Designing a minibinder against a Micromonospora cellulose binding domain-containing protein

A loop phenylalanine is the most distinctive residue of this site, where it sits with a leucine, a proline and several charged side chains. The target is a cellulose binding domain-containing protein from Micromonospora, possibly just one domain of it, and the binder is a helical minibinder of 94 residues. All structures and binding effects here are computed, and none is an experimental finding.

Target sequence: MVARYETDSSRLFGYTGEIVVGNPGDAPVADWAVVVTLAEGTTVDDVDGANWRQDGRAITFTGAAVAAGGSRTISFDVRDSRPKAREPESCTIGGQPCAGL

Starting binder: MSYKQQLDALIAEGAKVNAVLSRLNRMRLRVLARVRREGKVSKRSARELRIIARPMNKNERKMAPIDKEWDRVLALYDPEMIAIGGIPLSLLNN

Co-folded model of the target and the binder:
């Protein structure tokens, strides 16, 4: 499983992040998880395209199986108490770093 | 007023609106957590979400012009943007 992160848009006190989860293998993967570590002082407002849970600054995204050669797009809105944070501190899928971070 | 002073003033004004939005969003997230736990949107949860949504919408409307003015002033302060007369998204900094 691979993932790519991109900041889709930025605001004075927040941003919208996008993660494309890809399955380059030849079999479906059902137990994928993306872990995003947010900067201090930020929270997630909304998520589209995945189930999610938060534990402190770590957000874990899960969802439906990704077919072989398929992909899924996750969009999430972040609210920030400071005007400088425009991206997460880290993003991993299966312990591997997401591209784009 | 200098560009830096203008940016600082927008941050100060925006911070007040953002604090209200942050409090409202925490309330909203608590209601959504209850909805997930219950497996349905009860009449109580639907009512609470409506009550929260009104001041959230009001404060989002207040934030929109602040965000727009921030982008405008930041473009004037960025020497590269001034030189080319536009705002390429890749030049916006954290």
């Amino acid at each position: 499983m691979v993932a790519r992160y991109e900041t889709d848009s930025s605001r004075l006190f927040g941003y919208t992040g996008e993660i494309v989860v890809g399955n380059p293998g030849d079999a479906p993967v059902a137990d994928w998880a993306v872990v995003v570590t947010l900067a201090e002082g930020t929270t997630v407002d909304d998520v589209d395209g995945a189930n999610w849970r938060q534990d402190g600054r770590a957000i874990t995204f899960t969802g439906a199986a990704v077919a072989a050669g398929g992909s899924r797009t996750i969009s999430f809105d972040v609210r920030d108490s400071r005007p400088k944070a425009r991206e997460p501190e880290s993003c991993t899928i299966g312990g591997q770093p997401c591209a784009g971070l | 007023m200098s560009y830096k002073q203008q940016l600082d003033a927008l941050i100060a004004e925006g911070a007040k609106v953002n604090a209200v939005l942050s409090r409202l969003n925490r309330m909203r997230l608590r209601v959504l957590a209850r909805v997930r736990r219950e497996g349905k949107v009860s009449k109580r949860s639907a009512r609470e979400l409506r009550i929260i949504a009104r001041p959230m919408n009001k404060n989002e409307r207040k934030m929109a012009p602040i965000d727009k003015e921030w982008d405008r002033v930041l473009a004037l302060y960025d020497p590269e943007m001034i030189a080319i007369g536009g705002i390429p998204l890749s030049l916006l900094n954290n």

Each step edits the best design so far, called the reference, and is compared with it.

Step 1. The model estimates that N18F with N25Q diminishes binding. On helix 1, binder Asn18 rests on target Phe13 and hydrogen bonds to target Arg79 and the Asp80 backbone. Phenylalanine packs more widely but cannot make those bonds. Binder Gln25 only grazes target Asp45, and binder Arg28 loses its bond to that residue's backbone. Lost polar contacts probably outweigh the added packing.

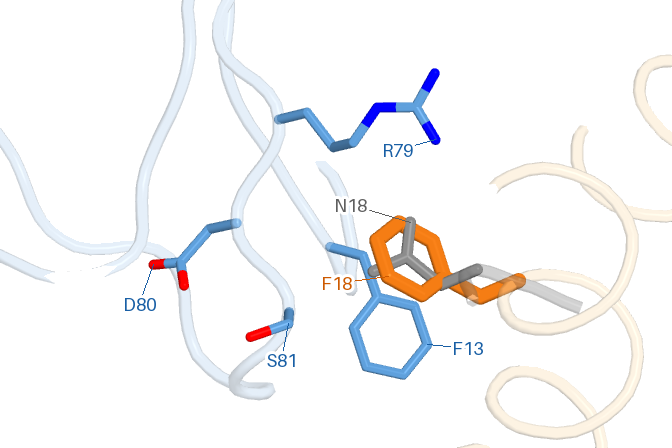
N18F beside target Phe13, Arg79, Asp80 and Ser81, with the old side chain gray, the new one orange and target residues blue. Each close-up shows one of several predicted models, with close polar atoms joined by dashes; the text counts only contacts that most of the models share.

Step 2. For the N25H and W70M variant, the predicted strength of binding shrinks. In the reference, binder Asn25 hydrogen bonds to target Asp45, and Trp70 on helix 2 covers target Leu12. The variant cannot be placed reliably, and neither edit can be singled out.

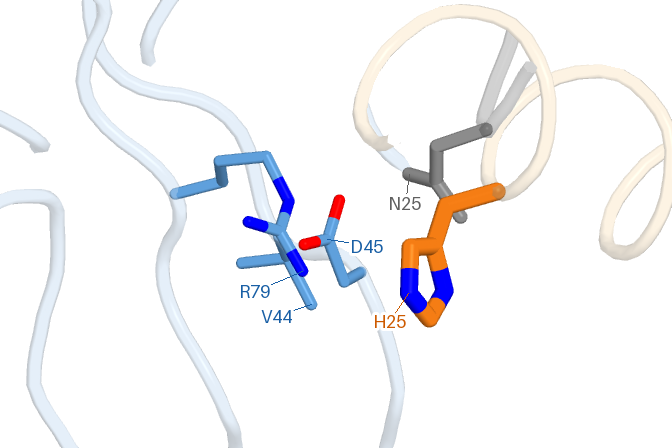
N25H near target Val44, Asp45 and Arg79.

Step 3. R28N with D67S is a large predicted loss for binding. Binder Arg28 and Asp67 hydrogen bond to the target backbone at Asp45 and Leu12, respectively. The shorter replacements may fail to reach, though there is no dependable pose to check.

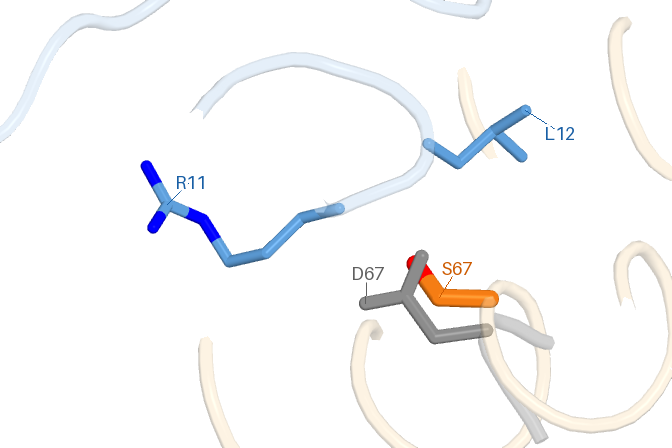
D67S beside target Arg11 and Leu12.

Step 4. Computed binding to the target, given G14Q and N18E, drops sharply. The model finds no convincing arrangement. Binder Gly14 lies just against target Phe13, so glutamine may crowd the ring, while glutamate lacks the donor group with which binder Asn18 can bond to the target backbone.

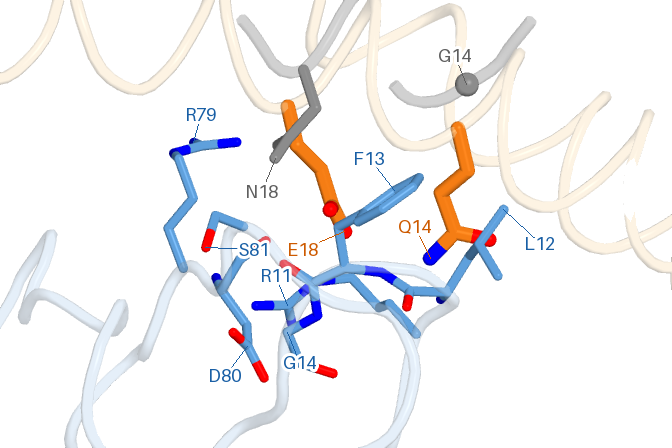
G14Q and N18E laid onto the reference pose, near target Phe13, Arg79 and Asp80.

Step 5. With A15W, the binder's modelled hold on the target loosens. Binder Ala15 only brushes target Phe13, whereas tryptophan lies against both Phe13 and Pro83. The pose shifts, bringing binder Leu29 onto target Trp52 and breaking the bond from binder Asn18 to target Arg79. The bulky ring seems to fit only by displacing the binder.

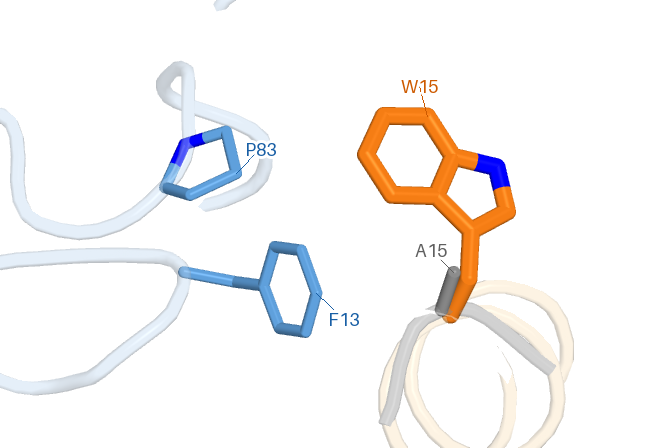
A15W with target Phe13 and Pro83.

Step 6. The model estimates that G14M greatly diminishes binding. No trustworthy pose emerges. Together with step 4, this single edit suggests that helix 1 passes too close to target Phe13 to allow a long side chain here, polar or greasy.

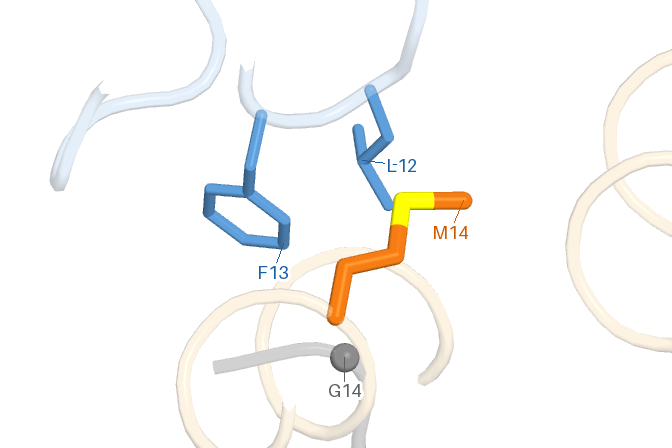
G14M laid onto the reference pose, beside target Leu12 and Phe13.

Step 7. For the P79A and N94E variant, the predicted strength of binding grows. Binder position 79 is in helix 2 and position 94 ends the chain. Neither touches the target steadily before or after, so the contacts do not explain the gain. Both edits enter the reference.

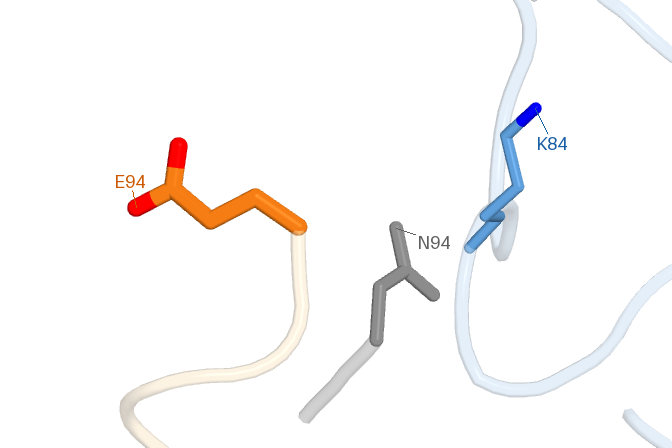
N94E near target Lys84, with the old binder laid onto the new pose.

Step 8. L74E is a predicted gain for binding. Binder Leu74 on helix 2 has no steady partner, but glutamate forms a salt bridge with target Lys84, which likely accounts for the benefit. Binder Asn18 also settles against target Arg79. The edit is kept.

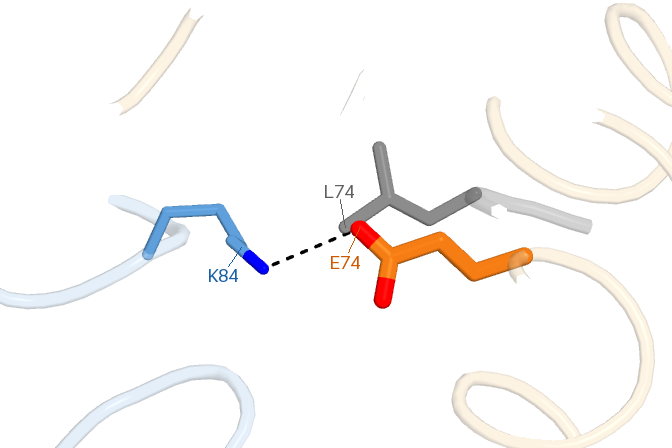
L74E with target Lys84.

Step 9. Computed binding, given M63E, stays about level. Binder Met63 on helix 2 leans on target Phe13. In a different pose, glutamate meets target Arg11 and Leu12 and hydrogen bonds to the Leu12 backbone. This looks like an even trade, and the reference keeps methionine.

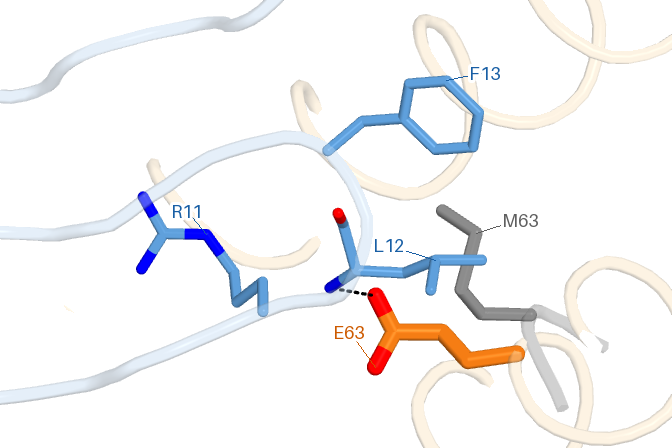
M63E with target Arg11, Leu12 and Phe13, the old binder laid onto the new pose.

Step 10. With N25W, the binder's predicted hold loosens greatly. Tryptophan lies against target Asp45 and Arg79 without asparagine's hydrogen bond. Binder Asn18 stops packing against target Arg79, and binder Arg28 loses its backbone bond, as in step 1. Bulk here apparently disturbs neighbouring contacts.

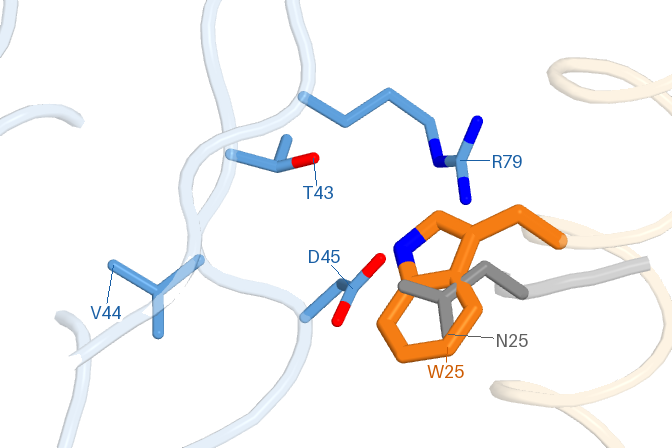
N25W among target Val44, Asp45 and Arg79.

Step 11. The model estimates that I11M with N93W diminishes binding. Binder Met11 on helix 1 keeps target Pro83 and adds Phe13, while Trp93 on helix 3 keeps target Lys84 and adds Pro83. However, binder Asn18 and Trp70 lose their packing with target Arg79 and Lys84, respectively, and binder Glu60 approaches the like-charged target Asp45. These side effects may outweigh the additions.

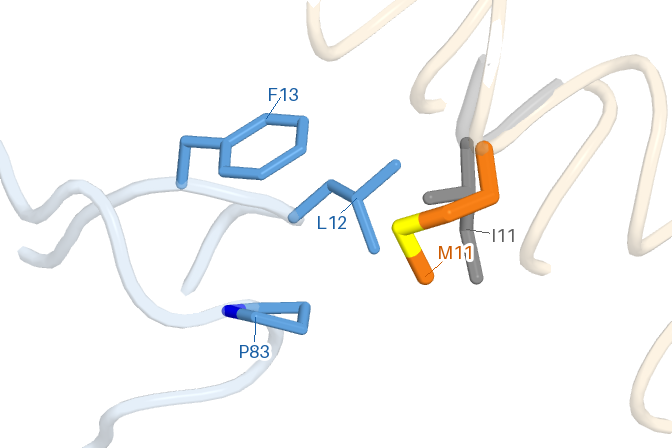
I11M with target Leu12, Phe13 and Pro83.

Step 12. For the S22V and E74N variant, the expected strength of binding shrinks. Binder Val22 meets target Arg79 more fully than serine does, but Asn74 gives up the salt bridge to target Lys84. Step 8 makes that the likelier cause, although binder Glu60 also nears target Asp45 again.

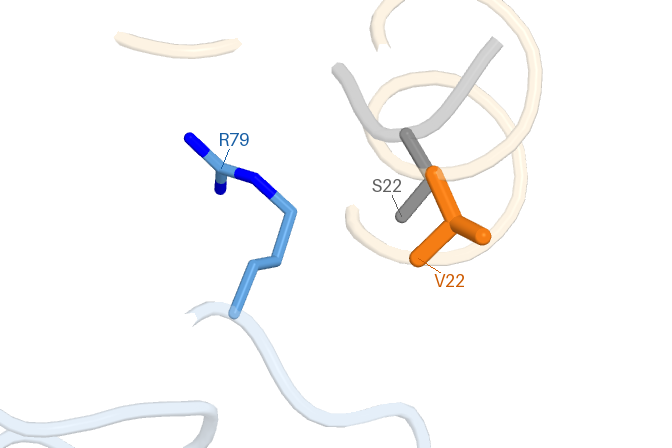
S22V beside target Arg79.

Step 13. W70D with N93D is a predicted loss for binding. Binder Asp70 still touches target Leu12 and pairs with Lys84, while binder Asp93 leaves Lys84 to pair with target Arg86. The new salt bridges may not repay the missing aromatic surface. Binder Asn18 also loses its bond to target Arg79, and binder Glu60 approaches target Asp45.

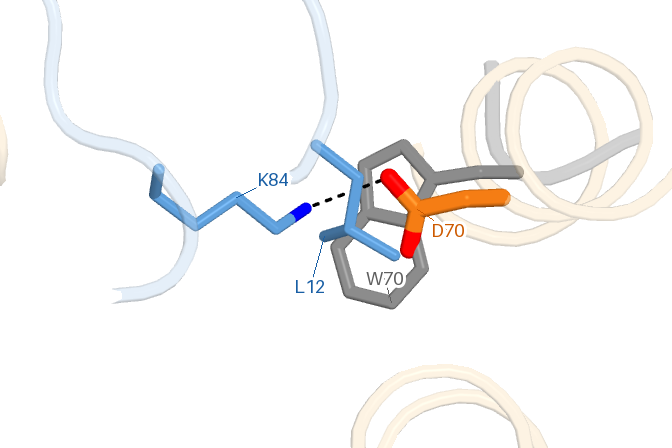
W70D with target Leu12 and Lys84.

Step 14. Modelled binding, given D67P, drops steeply. Binder Asp67 lies against target Arg11 and bonds to the Leu12 backbone. Proline cannot replace that bond and may kink helix 2. No reliable pose results, just as when this aspartate is removed in step 3.

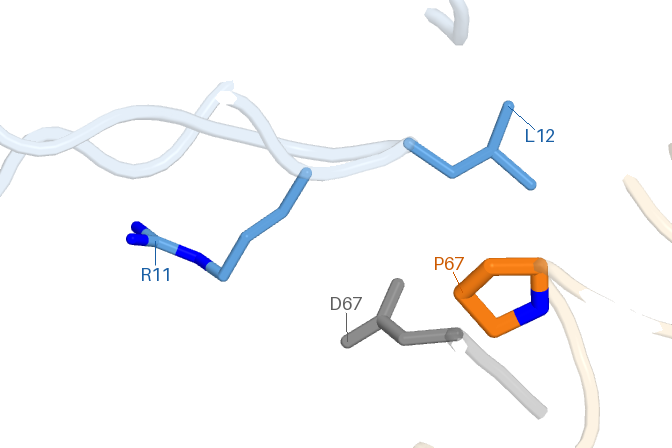
D67P beside target Arg11 and Leu12.

Step 15. With L21W and M63D, the binder's computed hold loosens greatly. Binder Leu21 only skims target Arg79, whereas tryptophan reaches target Arg11 and Asp77. Binder Asp63 trades target Phe13 for Arg11 and the Leu12 backbone. The pose shifts, and binder Asn18 loses its bonds to target Arg79 and Asp80. Since step 9 tolerates an acid at 63, the tryptophan is the likelier cause, though it is not tested alone.

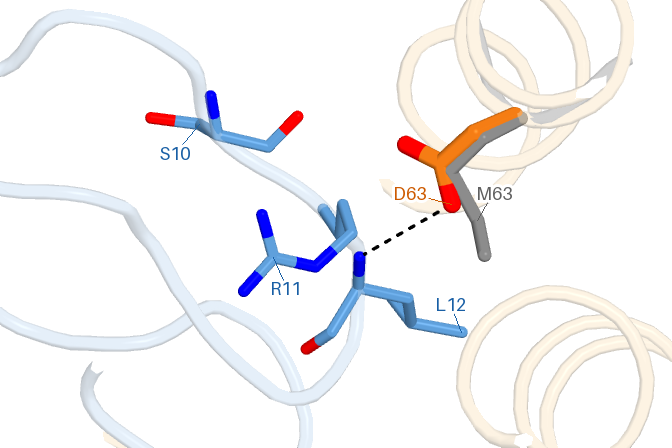
M63D with target Ser10, Arg11 and Leu12, the old binder laid onto the new pose.

Step 16. The model estimates that R26D with W70Y boosts binding. Binder Arg26 on helix 1 has no steady contact, but aspartate forms a salt bridge with target Arg79. Tyrosine preserves tryptophan's packing against target Leu12 and Lys84. Binder Ser22 and Leu29 settle onto target Arg79 and Asp45, respectively, while binder Asn18 lets go of Arg79 and binder Asn25 loses its hydrogen bond. The charge reversal is a plausible explanation, but neither edit is isolated. Both are kept.

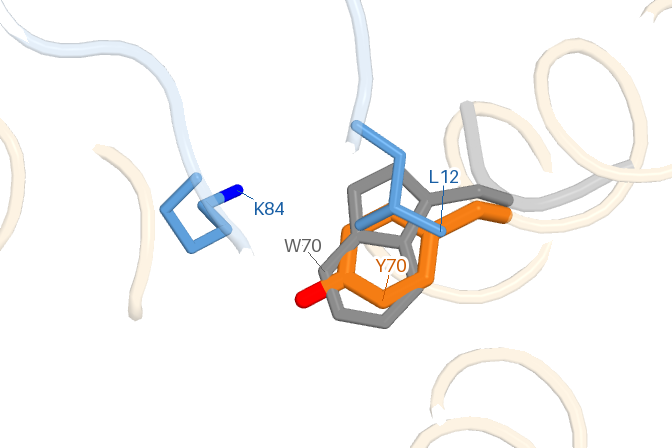
W70Y with target Leu12 and Lys84.

Step 17. For the I11Q and N93V variant, the predicted strength of binding shrinks. Binder Gln11 keeps target Pro83 but loses Leu12, and binder position 93 moves from target Lys84 to Arg86. The new contacts of binder Ser22, Asp26 and Leu29 disappear. Binder Asn25 and Glu60 regain bonds to target Asp45 and Arg79, apparently without making up the difference.

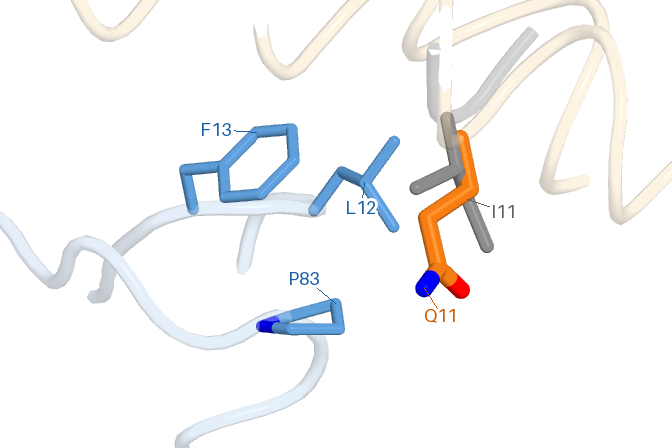
I11Q, made alongside N93V, with target Leu12, Phe13 and Pro83.

Step 18. I11Q alone is a predicted loss for binding. Contact with target Leu12 again goes, along with the same contacts of binder Ser22, Asp26 and Leu29, so these losses do not require N93V. Branched, nonpolar isoleucine may seat helix 1 better than flexible glutamine or methionine.

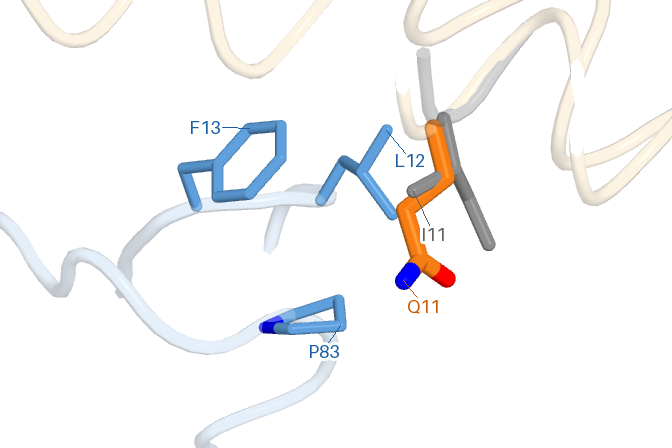
I11Q alone with target Leu12, Phe13 and Pro83.

The best design is the reference from step 16, carrying R26D, W70Y, L74E, P79A and N94E. It is predicted to bind far better than the start, with a confidently modelled interface.

Final binder: MSYKQQLDALIAEGAKVNAVLSRLNDMRLRVLARVRREGKVSKRSARELRIIARPMNKNERKMAPIDKEYDRVEALYDAEMIAIGGIPLSLLNE

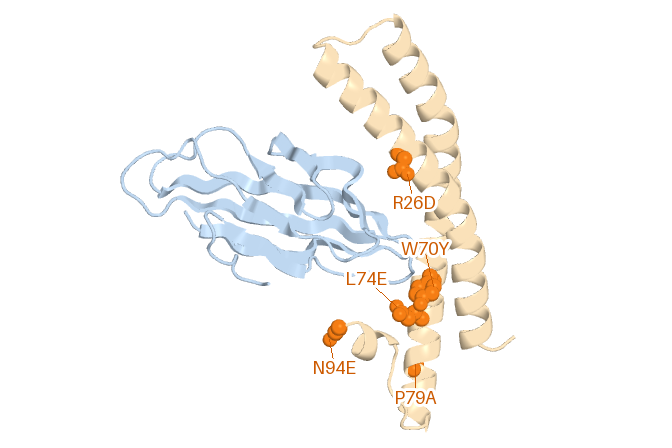
The final complex, with the target pale blue, the binder pale orange and side chains that differ from the start as orange spheres.

The predictions favor a close nonpolar fit around target Leu12, Phe13 and Pro83. The binder supplies isoleucine at 11, small residues at 14 and 15, an aromatic ring at 70 and methionine at 63, where glutamate is also tolerated. They also favor keeping binder Asn18, Arg28 and Asp67, which hydrogen bond to the target backbone, with compact Asn25 and nonpolar Leu29 against target Asp45. Acids at binder positions 74 and 26 complement target Lys84 and Arg79, with the cleaner evidence at 74.

The predictions argue against long side chains at binder position 14, tryptophan at 15, 25 and probably 21, glutamine at 11 and proline at 67. On this target, added packing or a new salt bridge often fails to pay when it disturbs the contacts already in place.